# Fitting a nanobody to a peptidoglycan binding-like domain

A protein surface that mixes tryptophans and aliphatic side chains with aspartates poses an awkward chemical problem. A binder has to cover the greasy parts without stripping water from charged groups and leaving them unpartnered. Here that surface belongs to a peptidoglycan binding-like domain-containing protein from Paracoccaceae, and the binder is a nanobody.

Target: MINRRNILISAPAALLCAHAATAQSAGVTVEEVRAVFEQRDRGTRMMAQRGLQGEGYYTGPIDGAWGPGTAEAYRKLIASPRYQRHASGWTWSREAQVIDTLLFLNSDAFL

Starting nanobody: DVQLVESGGGLVQPGGSLRLSCAASESIVGRYAMAWYRQGPGEQRELVAVIYLGGIIIYADSVKGRFTISRDNAKNMVYLLMSNLRPEDTAVYYCNRYHGEPWGQGTQVTVSS

In silico complex, binder last:
């Protein structure tokens, strides 16, 4: 009844997984960000673009439209050390991670 | 540095309600996304709710529909209204700017039969 062995367990094939056992899922993708971006009202989409503009990742129009410039800005954000540092500490749902990525630069009004 | 003072915790029966408050020593509530976290006995601190600039809110799945985060920028306060409390909500609750440090002392919530 009590399945202790059902326990995942730490000692996998490689010597305790080299400590590196931070079982992080693949990171949030730009496609996931686009999906939630397109579900927001226009004001929120423009606010997200303004955050990207304020960080210097985005130079296009603040119009709430997802185009190649917005996609590239999110690629830059996701690759950034500040974002990666925050993402490494996530312990919540994928949906929340994607929304957090969408609004990352709106977590701080003056980076 | 910013000081964060959480209050409003206490002992409550299952199904009960509590309202937590968070006072910040500096004017940060209108300038950052704000969050509530909690840490149960022997557990890691976990996100409970976030309120972003512009008013978008996310909740942990375990509290969605029962908890409500809000803020008052003019008073530099953040709130967590907790309803229909369950024993698994027992934890020390902390507020902070989202992704922020340092932490306050927290406020203990105990849901006990």
């Amino acid at each position: 009844m009590i399945n202790r062995r059902n326990i995942l367990i730490s000692a996998p094939a490689a010597l305790l997984c080299a400590h590196a056992a931070t079982a992080q899922s693949a990171g949030v993708t730009v496609e996931e960000v686009r999906a939630v971006f397109e579900q927001r009202d226009r004001g929120t989409r423009m606010m997200a673009q303004r955050g990207l503009q304020g960080e210097g990742y985005y130079t296009g129009p603040i119009d709430g439209a997802w185009g190649p410039g917005t996609a590239e800005a999110y690629r830059k954000l996701i690759a950034s050390p500040r974002y990666q540092r925050h993402a490494s500490g996530w312990t919540w749902s994928r949906e929340a991670q994607v929304i957090d990525t969408l609004l990352f630069l709106n977590s701080d009004a003056f980076l | 540095d910013v000081q964060l003072v959480e209050s409003g915790g206490g002992l409550v029966q299952p199904g009960g309600s509590l309202r937590l408050s968070c006072a910040a020593s500096e004017s940060i509530v209108g300038r950052y996304a704000m969050a509530w976290y909690r840490q149960g006995p022997g557990e890691q601190r976990e996100l409970v709710a976030v309120i972003y600039l512009g008013g978008i809110i996310i909740y942990a799945d375990s509290v969605k529909g029962r908890f409500t985060i809000s803020r008052d920028n003019a008073k530099n306060m953040v709130y967590l209204l907790m309803s229909n409390l369950r024993p698994e909500d027992t934890a020390v609750y902390y507020c902070n700017r989202y992704h922020g440090e340092p932490w306050g002392q927290g406020t203990q919530v105990t849901v006990s039969s």

All structures and binding outcomes here are computed, not measured. Residues are numbered sequentially along each chain, not by an antibody scheme.

At the start, the nanobody's CDR1 loop meets the target loop around Asp108, CDR2 lies against helical residues including Leu103, and CDR3 reaches His86 and Asp100.

## Trial 1: V50I

The binder's Val50, in CDR2, has no consistent contact with the target. Swapped into the starting design, V50I greatly boosts predicted binding.

Ile50 reaches target Trp92, and binder Ile58 gains contact with target Trp90. The extra carbon probably fills a gap beside these nonpolar rings. The substitution is kept.

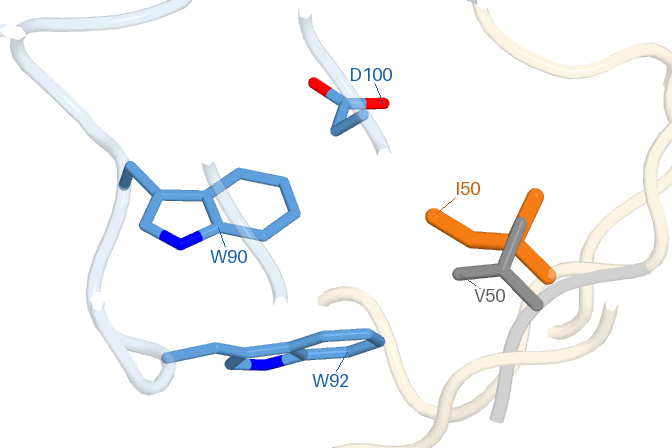
V50I, with the old side chain in gray, the new one in orange, and target Trp90, Trp92 and Asp100 in blue. Only one of the repeated predictions is pictured each time, with dashes for its possible hydrogen bonds; the text counts only contacts that most of the models share.

## Trial 2: I56V

Ile56, also in CDR2, rests against target Leu103. Introducing I56V increases predicted affinity over the best design so far.

Valine keeps the same contact with one carbon fewer. It may fit more comfortably, though the contacts alone do not explain the gain. Val56 is carried forward.

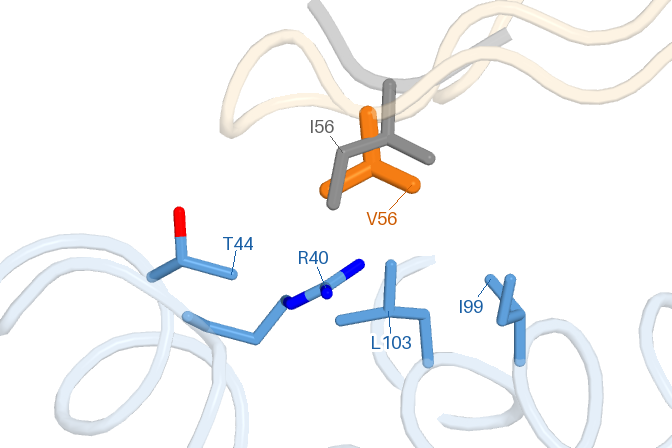
I56V beside target Arg40, Thr44, Ile99 and Leu103.

## Trial 3: H99G

In CDR3, the binder's His99 leans on target His86. Computationally, the binder carrying H99G binds more favorably than the best design so far.

Gly99 only grazes target Leu111, while binder Tyr52 now presses against target Asp100. Removing the side chain may let the loops settle better against the surface. Gly99 stays.

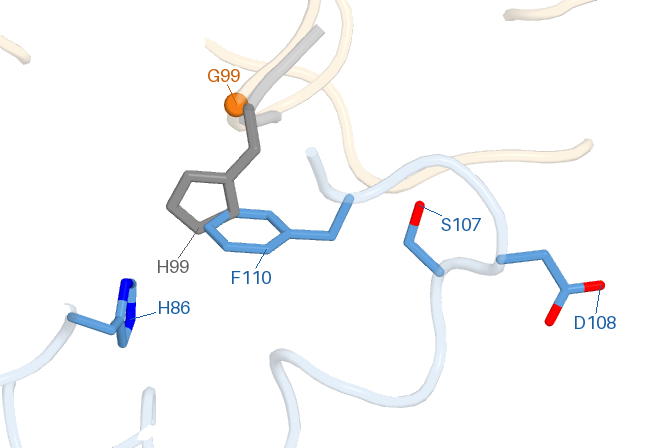
H99G near target His86, Ser107, Asp108 and Phe110.

## Trial 4: I58A

Ile58 of CDR2 sits among target Trp90, Trp92, Ala96 and Ile99. Swapped into the best design so far, I58A severely impairs modelled binding.

Of those partners, alanine retains only Trp92, probably leaving a hydrophobic hollow unfilled. Binder Tyr52 gains contact with target Ile99, and binder Lys64 forms a salt bridge with target Glu95, but these evidently do not compensate. Ile58 remains.

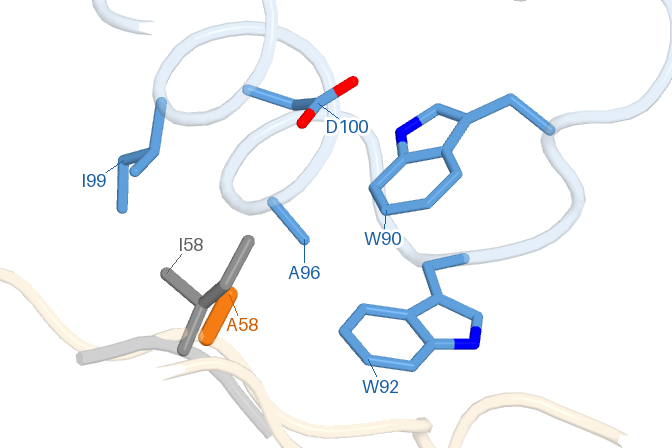
I58A among target Trp90, Trp92, Ala96 and Ile99.

## Trial 5: G99L

The binder's Gly99 makes only glancing contact with target Leu111. Introducing G99L leaves predicted affinity essentially unchanged.

Leucine lies against target His86, Ser107 and Ala109, and binder Tyr32 gains contact with target Asp108. The cost of accommodating leucine may cancel the benefit of this added packing. The design keeps glycine.

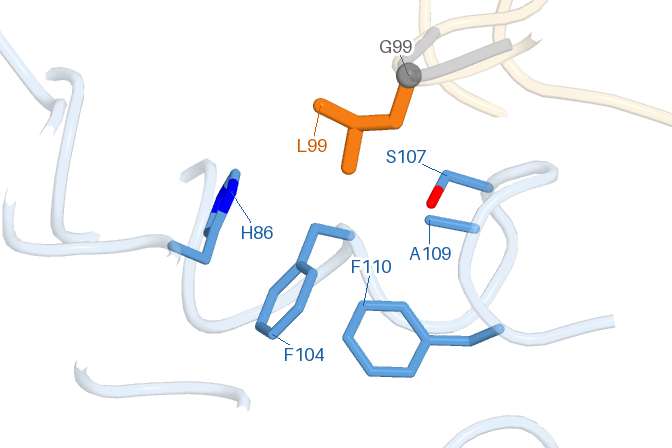
G99L with target His86, Phe104, Ser107 and Ala109.

## Trial 6: I58R

This substitution puts arginine where binder Ile58 meets target Trp90, Trp92, Ala96 and Ile99. Computationally, the I58R binder fares far worse than the best design so far.

No reliable bound arrangement emerges, so its contacts are unknown. A long, charged side chain is probably costly to bury in this nonpolar patch. The substitution is dropped.

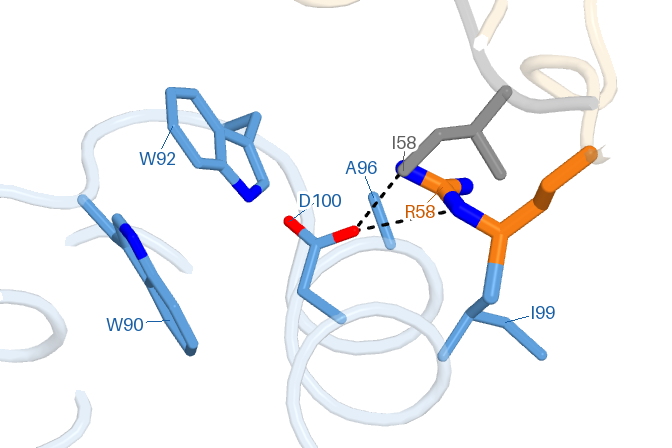
I58R with target Trp90, Trp92, Ala96 and Ile99.

## Trial 7: G30S+G54M+E101G

Gly30 in CDR1 and Glu101 in CDR3 have no lasting target contact, while Gly54 in CDR2 brushes target Thr44 and Met47. Swapped into the best design so far, G30S+G54M+E101G boosts predicted binding.

Met54 settles against target Gly43, Thr44 and Met47, although binder Leu53 loses its contact with Met47. Ser30 and Gly101 still find no steady partner. A flexible, nonpolar methionine covering this helix is a plausible explanation, but the trial cannot separate the substitutions. All three are carried forward.

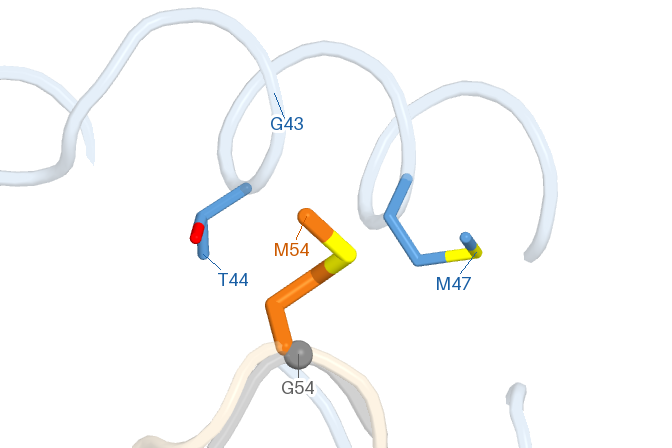
G54M beside target Gly43, Thr44 and Met47.

## Trial 8: M54G+V56I+G99Y

Binder Met54 covers target Gly43, Thr44 and Met47, Val56 touches target Leu103, and Gly99 now skims target Asp108 and Ala109. Introducing M54G+V56I+G99Y sharply decreases predicted affinity.

Gly54 scarcely reaches Met47, Ile56 stays on Leu103, and Tyr99 meets target Phe104. Binder Ile58 also loses target Trp90. Lost packing and a bulky residue in CDR3 could both contribute, and none of these substitutions is kept.

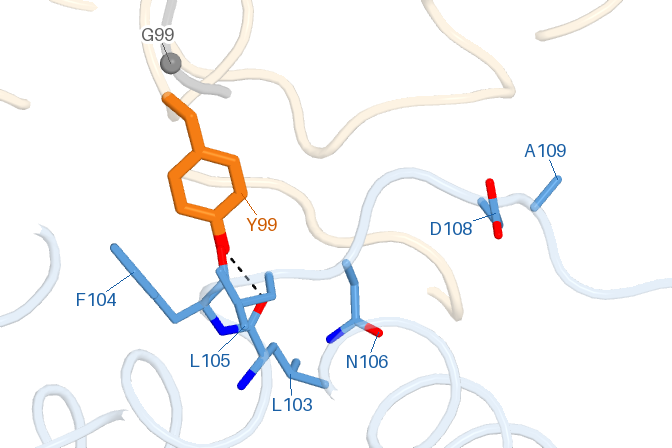
G99Y near target Phe104, Asn106, Asp108 and Ala109.

## Trial 9: Y32N+A33Q+Y52R

In CDR1, Tyr32 lightly touches target Asp108, and Ala33 brushes target Asn106 and Ser107. Tyr52 in CDR2 hydrogen-bonds to target Asp100 and rests on Leu103. Computationally, the binder carrying Y32N+A33Q+Y52R binds far less favorably than the best design so far.

The variant cannot be placed on the target with confidence. Arginine may be a poor stand-in for tyrosine's ring and hydroxyl, or glutamine may crowd the target loop. The set is discarded.

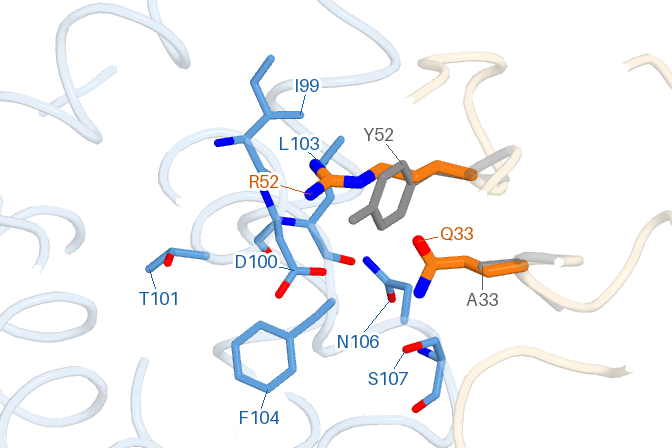
Y52R and A33Q, laid onto the earlier design's pose, near target Asp100, Leu103, Asn106 and Ser107.

## Trial 10: G99T

Binder Gly99 sits just within reach of target Asp108 and Ala109. Swapped into the best design so far, G99T strongly impairs predicted binding.

Threonine contacts target Ser107 and hydrogen-bonds to Asp108, while binder Tyr98 gains target His86, so the contacts do not explain the loss. Nor does size alone, since leucine is tolerated. Threonine's branching next to the backbone may restrict the loop's shape. Gly99 is retained.

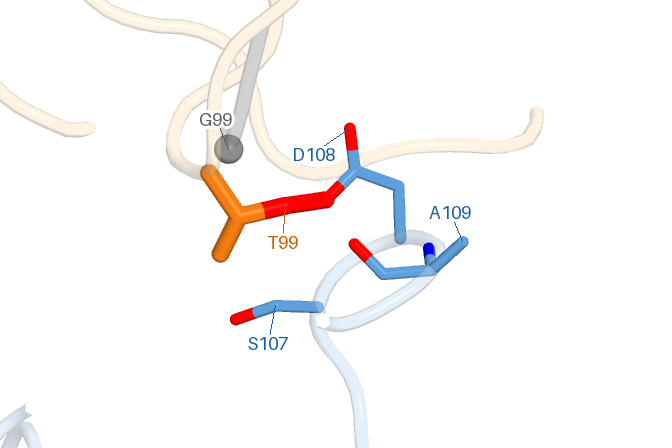
G99T beside target Ser107, Asp108 and Ala109.

## Trial 11: V56M+I58W+R97K

Binder Val56 touches target Leu103, Ile58 occupies the patch around target Trp90 and Trp92, and Arg97 in CDR3 forms a salt bridge with target Asp108. Introducing V56M+I58W+R97K greatly lowers expected affinity.

The modelled complex is too uncertain to show contacts. Tryptophan may overfill the patch, though methionine's length or lysine's different charge geometry could also matter. None is adopted.

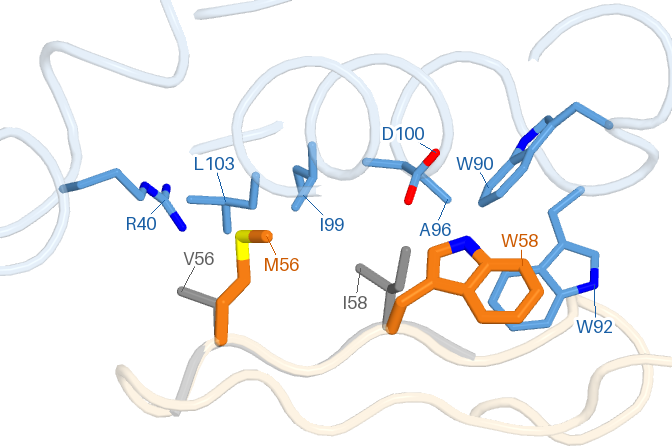
I58W and V56M, superimposed on the earlier design's pose, with target Trp90, Trp92, Ile99 and Leu103.

## Trial 12: Y52N+M54K+Y59L

Within CDR2, Tyr52 engages target Asp100 and Leu103, Met54 covers the target helix around Thr44, and Tyr59 grazes target Trp92. Computationally, the binder carrying Y52N+M54K+Y59L compares very unfavorably with the best design so far.

No dependable binding geometry is found. Asparagine may be too short to replace tyrosine, and lysine brings positive charge near target Arg40 and Arg45, but neither effect is isolated. The design stays as it is.

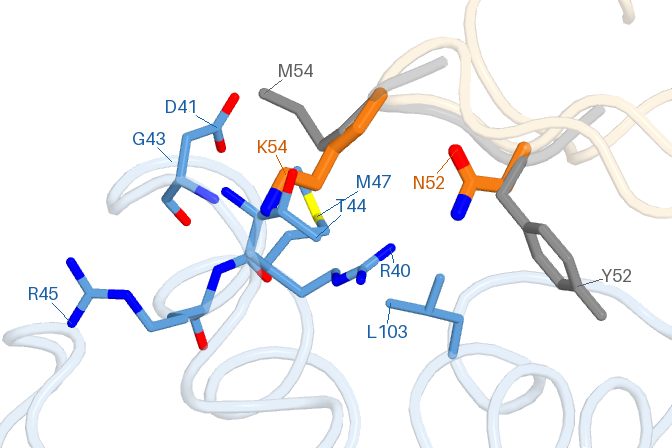
Y52N and M54K, overlaid on the earlier design's pose, with target Arg40, Thr44, Arg45, Met47 and Leu103.

## Trial 13: Y98T

Tyr98 in CDR3 hydrogen-bonds to target Asp100 and lies against Asp100, Ser107 and Ala109. Its backbone also hydrogen-bonds to that of target Asp108 and Ala109. Swapped into the best design so far, Y98T greatly weakens modelled binding.

Threonine touches and hydrogen-bonds to Ser107 alone, while binder Asp61 picks up target Trp92 and Ser93. The shorter side chain probably cannot span the gap from the target's loop to Asp100. Tyr98 remains.

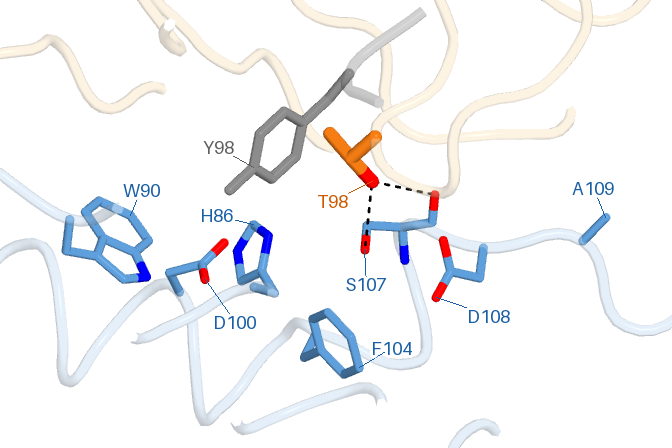
Y98T with target Asp100, Ser107, Asp108 and Ala109.

## Trial 14: Y98K

Lysine now replaces binder Tyr98, which links target Asp100 to the loop from Ser107 to Ala109. Introducing Y98K decreases predicted affinity by a wide margin.

Lys98 forms a salt bridge with Asp100, but the ring's packing and the backbone hydrogen bonds disappear. Pairing opposite charges apparently cannot make up for them, and the substitution is set aside.

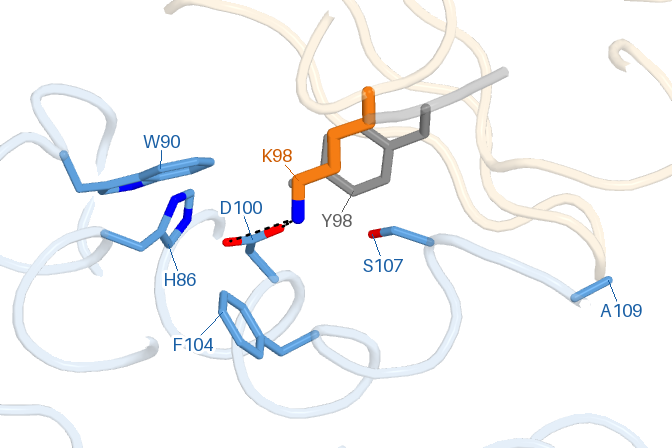
Y98K with target Asp100, Phe104, Ser107 and Ala109.

## Trial 15: I50Y

The binder's Ile50 nestles against target Trp92. Computationally, the I50Y binder binds much less favorably than the best design so far.

Its position on the target is uncertain. Together with the valine result, this suggests a space that isoleucine fills but that cannot accept tyrosine's larger ring and polar tip. Ile50 stays.

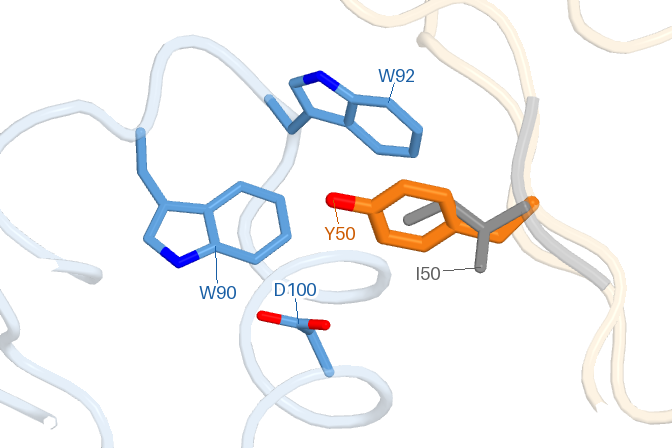
I50Y beside target Trp90, Trp92 and Asp100.

## Trial 16: M54L+I58L+Y98K

Binder Met54 lies on the target helix around Thr44, Ile58 sits in the tryptophan patch, and Tyr98 holds target Asp100 and the nearby loop. Swapped into the best design so far, M54L+I58L+Y98K impairs predicted binding.

The leucines preserve most of the packing, but Leu54 misses target Thr44 and Leu58 misses target Trp90. Lys98 forms a salt bridge with Asp100 and touches target Ser107, without tyrosine's backbone hydrogen bonds. Binder Leu53 regains target Met47. The loss is milder than with Y98K alone, so the leucines together may partly offset it. The set is not kept.

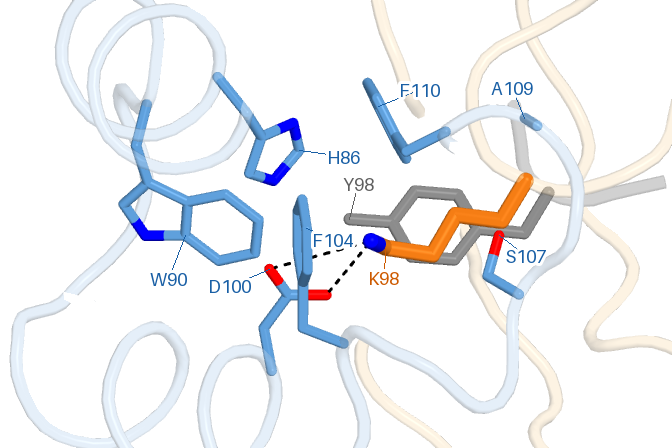
Y98K near target His86, Asp100, Ser107 and Ala109.

## The resulting design

The overall best is the design from trial 7, carrying G30S+V50I+G54M+I56V+H99G+E101G. It is predicted to bind far better than the starting nanobody, with a confidently modelled interface.

Final nanobody: DVQLVESGGGLVQPGGSLRLSCAASESIVSRYAMAWYRQGPGEQRELVAIIYLMGVIIYADSVKGRFTISRDNAKNMVYLLMSNLRPEDTAVYYCNRYGGGPWGQGTQVTVSS

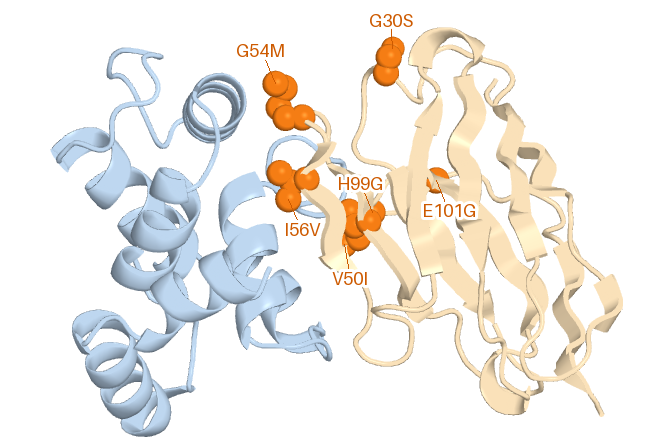
The whole final complex, with the target in pale blue, the binder in pale orange, and side chains that differ from the start as orange spheres.

## What this target wants from a binder

The predictions favor medium-sized aliphatic side chains around target Trp90 and Trp92. Isoleucine does best among the residues tried at binder positions 50 and 58, with framework Leu47 and Ala60 also touching Trp92. Valine is preferred to isoleucine at 56, against target Leu103. Methionine at 54 appears to suit the target helix around Thr44, though it is only tested in combinations.

For the target's aspartates, the favored design uses Tyr52 and Tyr98 to hydrogen-bond to Asp100, and Arg97 to pair with Asp108. The evidence is clearest for Tyr98, which combines ring packing with side-chain and backbone hydrogen bonds. Binder position 99 does well as glycine and tolerates leucine.

The predictions argue against alanine or arginine at 58, tyrosine at 50, threonine at 99, and trading Tyr98 for a short polar residue or a salt bridge. They favor a snug hydrophobic fit with the tyrosine hydrogen bonds intact over simply adding contacts.